A binder for this site on a single-stranded DNA-binding protein from Actinomycetota faces a mixed surface. Strands and loops expose backbone groups that can take hydrogen bonds, while a neighboring helix sets hydrophobic and acidic side chains close together. Any effect on binding described here is estimated from computed structures and has not been tested by experiment.

Target sequence: MNDIITTVIGNAVTDVSLRVTSAGTSVASFRIASNSRRFDKSTSSWIDQEPSYLSITAWSQLAENVALSVHKGQPLVVTGKLKVRQWQDEDKSGTNVEIDAIAIGHDLNRGTSEFTKVKRVSEFYEQDPWMNEASDTEINAA

Starting minibinder: QPSLSYAELRRIAMRRYRRARRRGGSPQEALIAIVRFMRAFARKQAGAGPKELEKFSKEANKLLEELQRIAQEEERRQQ

Structure prediction before any mutation:
Amino acid sequence: MNDIITTVIGNAVTDVSLRVTSAGTSVASFRIASNSRRFDKSTSSWIDQEPSYLSITAWSQLAENVALSVHKGQPLVVTGKLKVRQWQDEDKSGTNVEIDAIAIGHDLNRGTSEFTKVKRVSEFYEQDPWMNEASDTEINAA
Amino acid sequence: QPSLSYAELRRIAMRRYRRARRRGGSPQEALIAIVRFMRAFARKQAGAGPKELEKFSKEANKLLEELQRIAQEEERRQQ
């Protein structure tokens, strides 16, 4: 009940890594960089501020959609559950800022995108002796 | 329940990836089809203990990493 919901606007700075958990859930991850600029009235110019880097994680159907849609460099809006994790190695420590994504979209202030409704994937499979029971539609309904 | 070696998993996944590509699927669509196959296979491992599922997941993800590199390379070649 005390989740920290936040929104970041930025660019993907890695490609999407897609994985499957031992429970059979898709998970996708990538990093986003958020840069801000402010106008400096004294010089009449925009000043770049140091970027913030966040790790983005997406689950289940969102993970698969992200893997199809998001590429390095693309402008994004990400909203989700913020987690700030401390990590420690033998000689080093640091802080990782993570978002467990609820929604991800392309930033239409920066360009256009083409929307495709999610399709069932049965047309890409053939029957296999080891997979001769149900279609992927039944398996993916979870 | 049959256990698949990494080599068997790789052979099946590569065959299914190439088949999806020949049927007109994009590299990324073919990759997603393999992810869904692996998810379905993992779920059918009912009765497998946590160690067996963890081992399968590790091997599956090693293979997915390879397939992602292949899919990214093929995507760059598309015109």

The binder has three helices. Helix 2 lies against the target's L18, V20, G24, E64 and L68, with binder R36 and R39 forming salt bridges to E64. Helix 3 follows the target from V16 to S22, hydrogen bonding to its backbone. Each mutant is compared with the parent, meaning the best design so far, and residues named in mutations are always the binder's.

The first mutant combines I32V and Q72R. In helix 2, I32 rests against target E64 and L68, and in helix 3, Q72 only grazes target D15 and V16. The modelled interface improves, and this becomes the parent. The smaller V32 keeps the same partners, while R72 packs against D15 and forms a salt bridge with it. The binder shifts, and its Q68 loses a hydrogen bond to the backbone of target V16. Charge pairing is a plausible source of the gain, but the two mutations cannot be credited separately.

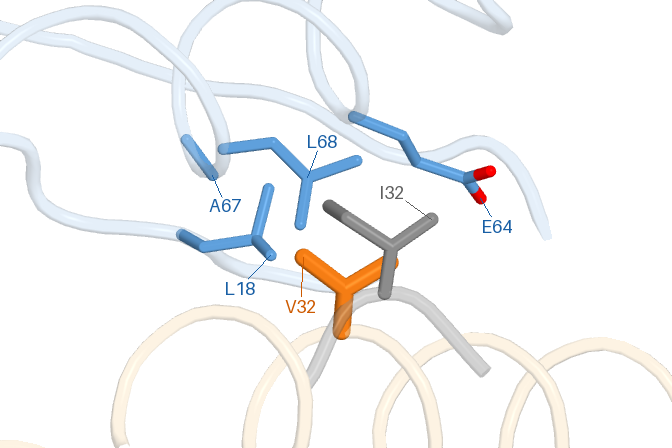
I32V beside target L18, E64, A67 and L68, with the old side chain gray, the new one orange and the target's residues blue. The close-ups each come from a single predicted structure, whose polar contacts are dashed; only those that persist from model to model count as bonds in the text.

A42L enlarges a helix 2 alanine that makes only glancing contact with target G24. Again the modelled interface improves, and the mutation is kept. L42 reaches target V20, S22 and G24, and as the pose adjusts, binder R43 gains a hydrogen bond to the G24 backbone. Some contacts go, including a hydrogen bond from binder S57 to target V20. Leucine probably covers a surface at this turn that alanine is too short to reach.

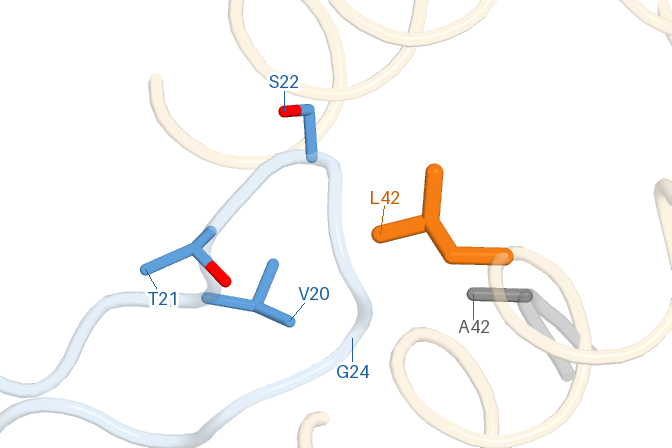
A42L with target V20, T21, S22 and G24.

N61Y replaces a helix 3 asparagine that lies against target R19 and hydrogen bonds to the backbone of V20. The modelled interface deteriorates sharply, so N61 stays. The mutant has no reliably predicted placement, leaving no new contacts to interpret. A likely explanation is that a bulky ring cannot stand in for a short amide so close to the target's strand.

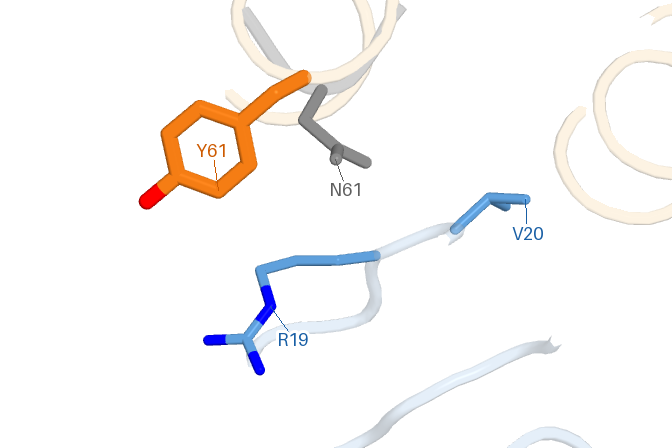
N61Y with target R19 and V20.

G25K puts lysine in a binder loop, where the glycine has no lasting contact with the target. The modelled interface is essentially unchanged, and the parent stands. K25 finds no steady partner either. Binder E75 picks up a hydrogen bond to target H71, without evident benefit.

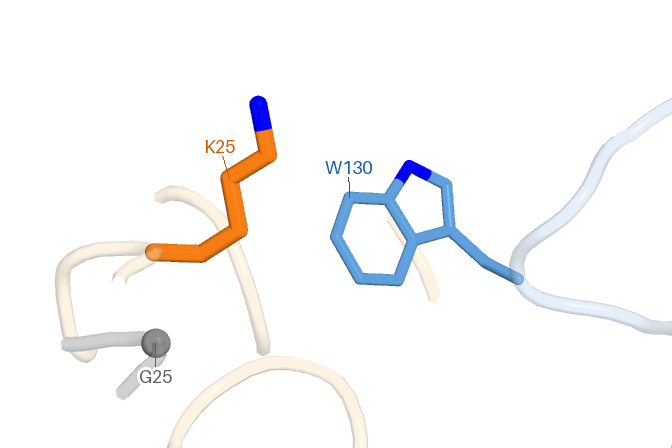
G25K with target W130.

Q28R alters a helix 2 glutamine that brushes target A67, L68 and H71. With this mutation the modelled interface improves, giving a new parent. R28 hydrogen bonds to the backbone of target A67 and V70, packs against L68 and H71, and also hydrogen bonds to H71. Elsewhere, binder L64 meets target V20 and the E75 bond to target H71 appears. The target's helix gives way to a loop here, and helix ends tend to expose carbonyl oxygens. Arginine probably suits the spot because it has both the reach and the hydrogen-bond donors to engage them.

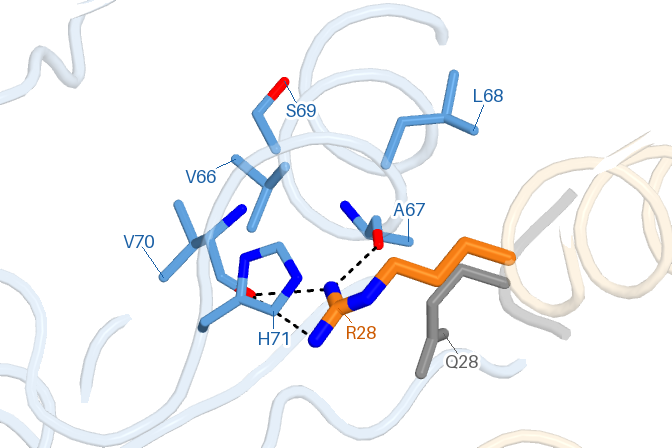
Q28R with target residues V66 through H71.

R28E reverses the charge of that arginine, with its bonds to target A67, V70 and H71. The modelled interface deteriorates, and R28 is retained. Glutamate still packs against target L68 and H71 but makes none of those hydrogen bonds. A carboxylate cannot donate to a carbonyl, so this result supports the idea that polar chemistry matters here beyond simple packing.

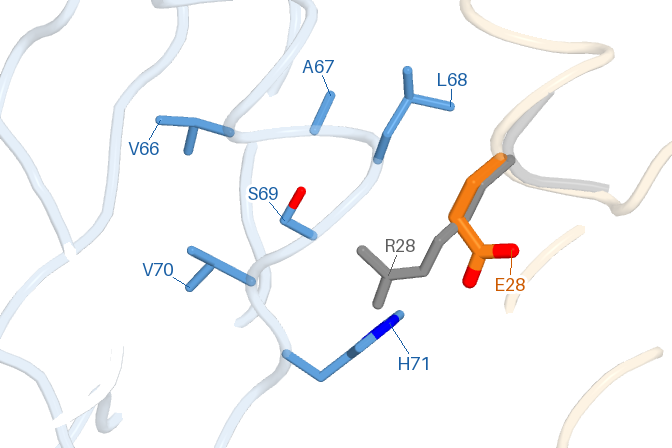
R28E with target residues V66 through H71.

R43Q changes the helix 2 residue that hydrogen bonds to the backbone of target G24. The modelled interface holds steady, and the mutation is not adopted. Glutamine makes the same backbone bond, suggesting that this contact does not require a positive charge.

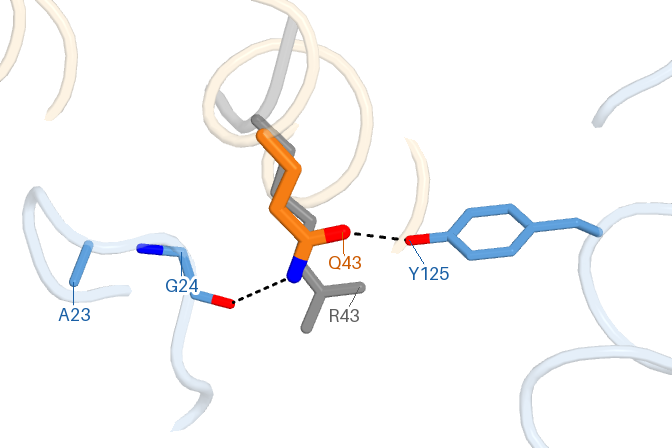
R43Q with target A23, G24 and Y125.

In helix 1, I12R replaces an isoleucine with no consistent target contact. There is no appreciable change in the modelled interface, so the parent remains. The pose moves, but R12 also lacks a regular partner, which may be why the added charge does so little.

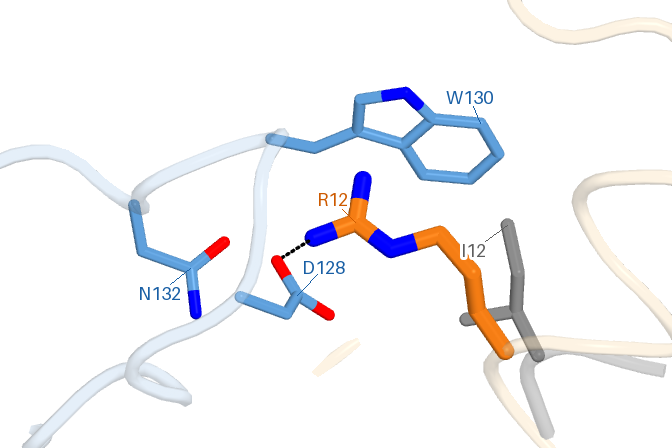
I12R with target D128, W130 and N132, the old binder overlaid on the new pose.

The next mutant carries A33R, F37W and R72M. In the parent, A33 skims target W130, F37 packs against it, and R72 pairs with target D15. The modelled interface comes out about level, and none of the three is kept. R33 forms a salt bridge with target D128 and packs on W130, whereas W37 only grazes target M131 and M72 scarcely meets D15. Binder Q68 regains its bond to target V16. Gains may offset losses, so the value of the D15 salt bridge remains unsettled.

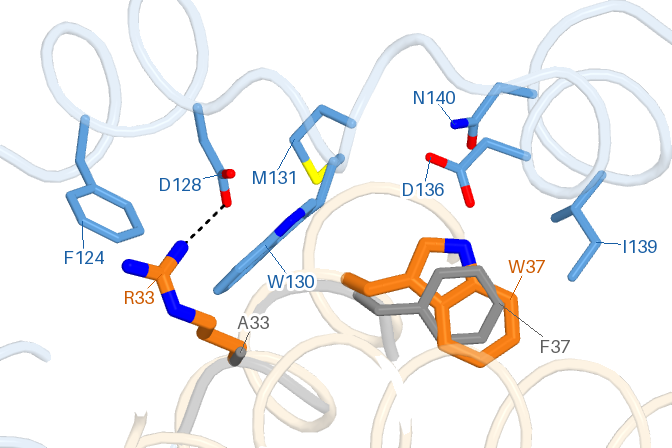
F37W and A33R with target residues including D128, W130 and M131.

R16A shortens a helix 1 arginine in light contact with target P129, W130 and E133. The modelled interface is much as before, and the parent is unchanged. A16 settles against W130 in a shifted pose, while binder R39 gains target T25 but loses S26 and its hydrogen bond to G24. The long side chain at position 16 seems dispensable.

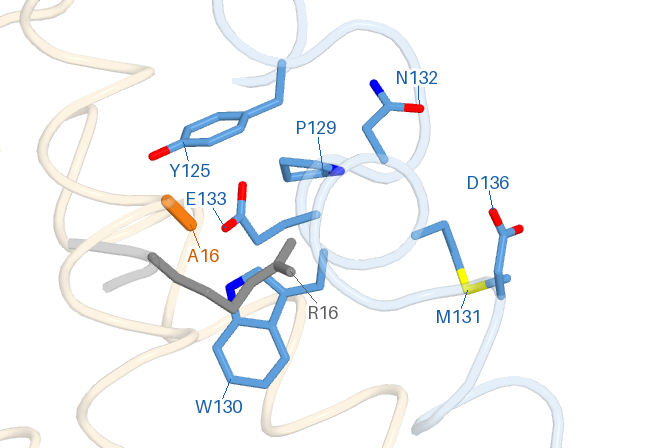
R16A with target residues including P129, W130 and E133.

V35Y places an aromatic ring in helix 2, where valine packs against target L18. The modelled interface deteriorates greatly, and valine stays. Yet Y35 touches target L18, R19, V20, S26 and E64, with hydrogen bonds to S26 and to the backbone of R19, S26 and V27. Meanwhile the binder moves: its E29 leaves target L68, its V32 leaves E64, and its R39 loses the bond to G24. The ring probably wedges the helix out of its seat. One residue can gain many contacts at the expense of the whole fit.

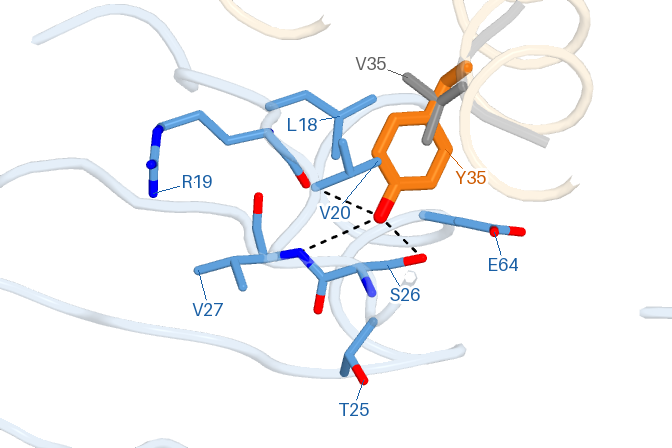
V35Y with target L18, R19, V20, S26, V27 and E64.

A40L enlarges a helix 2 alanine resting on target W130. The modelled interface neither improves nor deteriorates, and A40 is retained. The pose shifts and leucine lies against target Y125 instead, apparently exchanging one aromatic neighbor for another at no profit.

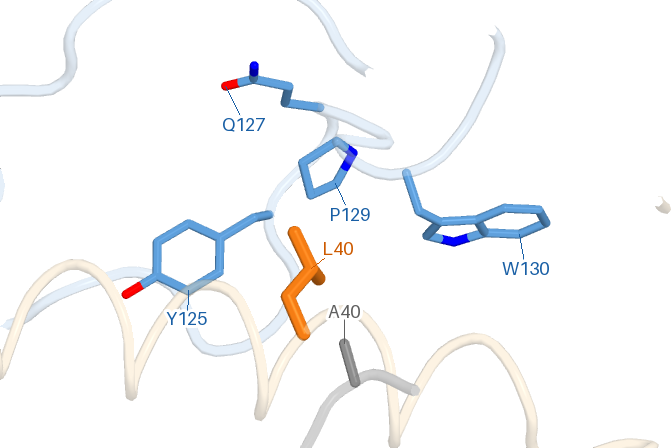
A40L with target Y125, Q127, P129 and W130.

Q68K changes a helix 3 glutamine that packs against target S17 and L18 and hydrogen bonds to the L18 backbone. Here the modelled interface deteriorates severely, and the mutant is discarded. K68 makes only a hydrogen bond to S17. Other binder residues lose contacts too: L64 with target V20, R72 with D15, and E75 with H71. Lysine may be disturbing the placement of helix 3, perhaps by bringing another positive charge close to binder R72.

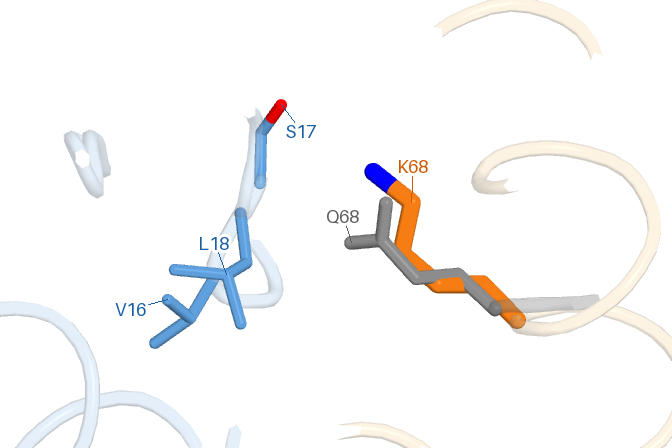
Q68K with target V16, S17 and L18.

I12R returns alongside S57A. I12 has no stable partner, and S57 in helix 3 lies against target S22. The modelled interface stays about the same, so neither is carried forward. A57 preserves the S22 contact. In a shifted pose, R12 now packs on target W130 and forms a salt bridge with E133, and binder R16 pairs with target D128. Even salt bridges to this C-terminal stretch seem to add little.

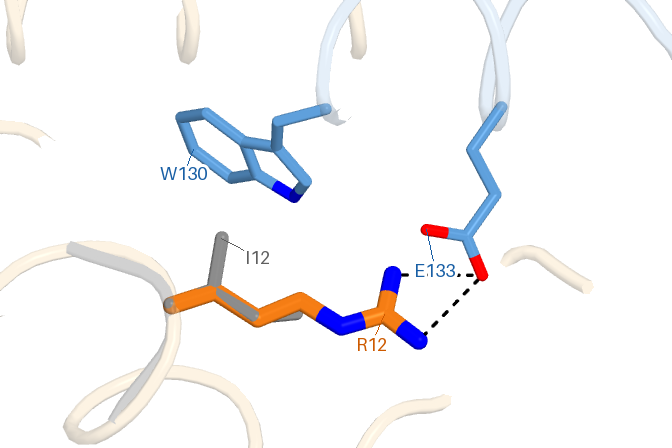
I12R with target W130 and E133, the old binder overlaid on the new pose.

L64M swaps a helix 3 leucine that lies against target R19 and V20. This leaves the modelled interface roughly where it was, and the parent stands. Methionine contacts target L18 instead as the pose shifts, suggesting that either hydrophobic side chain can find a place along the strand.

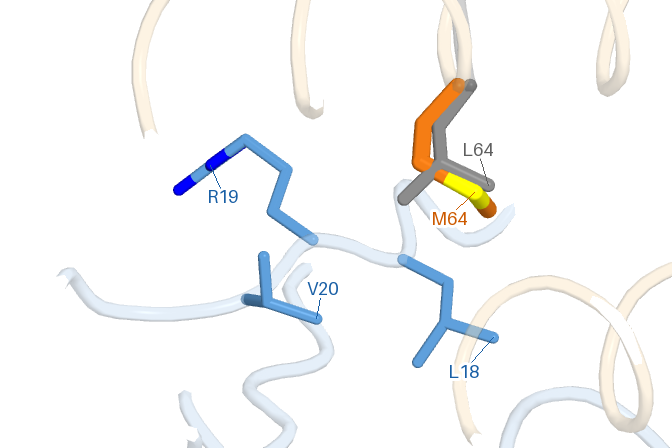
L64M with target L18, R19 and V20.

Q68G removes the side chain that packs against target S17 and L18 and bonds to the L18 backbone. The modelled interface shows little change, and Q68 remains. Glycine makes no steady contact, so the glutamine's interactions appear expendable. This refines the reading of Q68K: the damage there probably comes from what lysine introduces, since losing glutamine is tolerated.

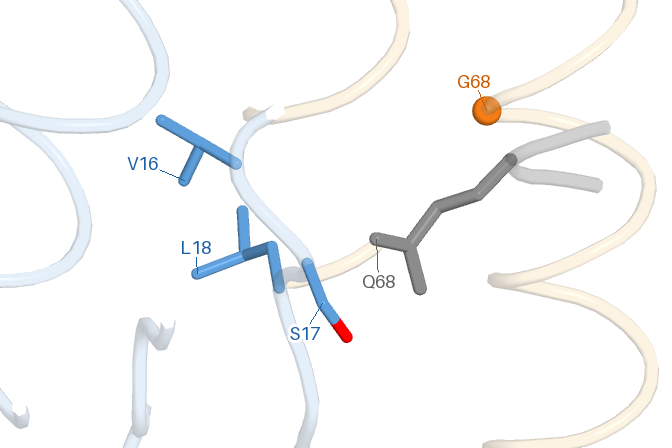
Q68G with target V16, S17 and L18.

R23V replaces a helix 1 arginine that has no regular target partner. The modelled interface is comparable to the parent's, and the mutation is left behind. V23 packs against target W130 and binder R36 reaches target M131, but contact with this region again brings no evident reward.

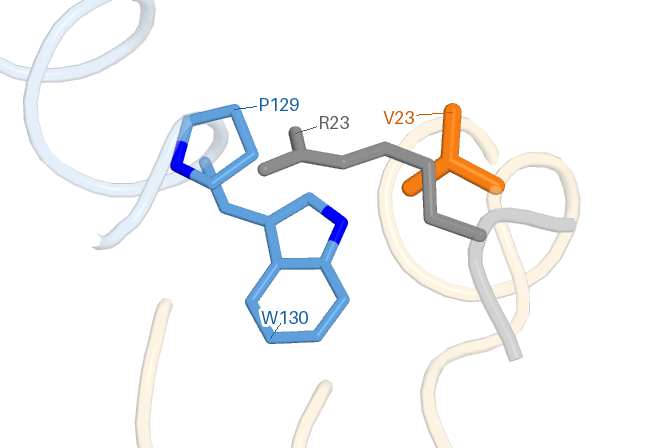
R23V with target P129 and W130.

E54D shortens a helix 3 glutamate that only just reaches target S22. No real difference emerges in the modelled interface, so E54 stays. Aspartate keeps the charge and the same faint contact, as might be expected of a conservative change at the rim.

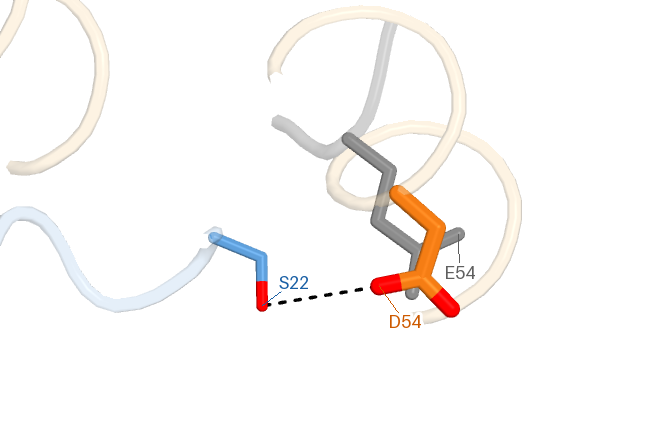
E54D with target S22.

Another mutant combines P2M and G25K, both in loops, with E59K in helix 3. None of the original residues has a persistent target contact. The modelled interface improves, and all three are kept. The new residues have no steady contacts either, while binder L42 gains target S22 and binder L64 loses target V20. Both changes also occur in mutants that bring no gain, so contacts do not explain this result. G25K alone made no difference on an earlier parent, and the other two are never tried separately.

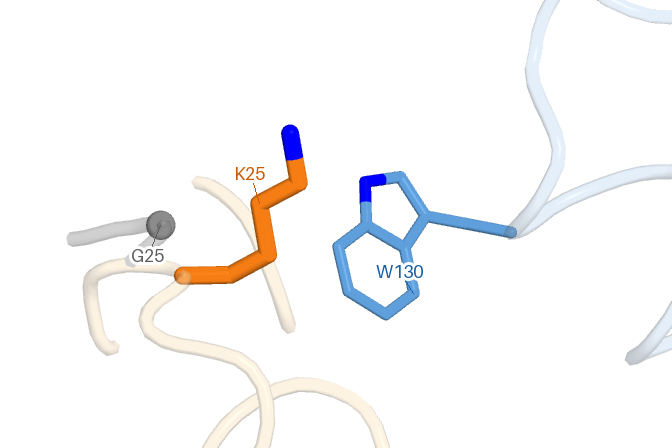
G25K with target W130.

That mutant is the best design overall, with a confidently predicted interface that is greatly improved over the start. It carries P2M, G25K, Q28R, I32V, A42L, E59K and Q72R.

Final sequence: QMSLSYAELRRIAMRRYRRARRRGKSPREALVAIVRFMRAFLRKQAGAGPKELEKFSKKANKLLEELQRIAREEERRQQ

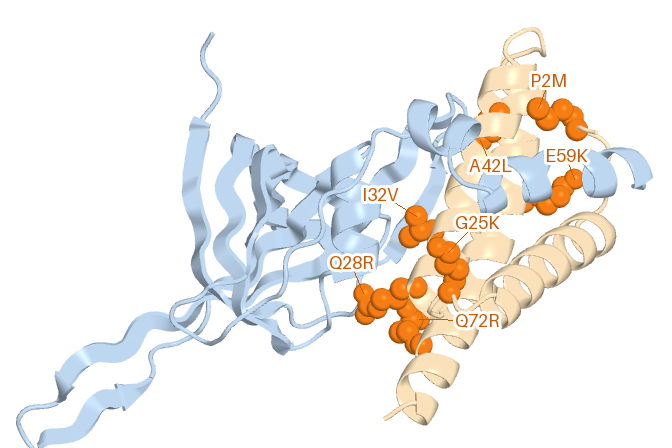
The final complex, with the target pale blue, the binder pale orange and side chains that differ from the start as orange spheres.

The predictions favor a binder that engages both the target's strand around L18 and V20 and its helix around E64 and L68. On binder helix 2, they favor arginine at 28 for the backbone of target A67 and V70, compact hydrophobic residues at 32 and 35, and leucine at 42 against the turn from target V20 to G24. Binder R36 and R39 pair with target E64 in both the starting and final designs, though neither is mutated, and position 43 accepts arginine or glutamine for its backbone bond. On helix 3, they favor keeping asparagine at 61 and tolerate leucine or methionine at 64. Arginine at 72 complements target D15, but its separate contribution is uncertain.

The predictions argue against tyrosine at binder positions 35 and 61, glutamate at 28 and lysine at 68, and they show no benefit from added contacts around target W130. New contacts appear most useful when they fill available space or satisfy exposed backbone while leaving the rest of the binder well seated.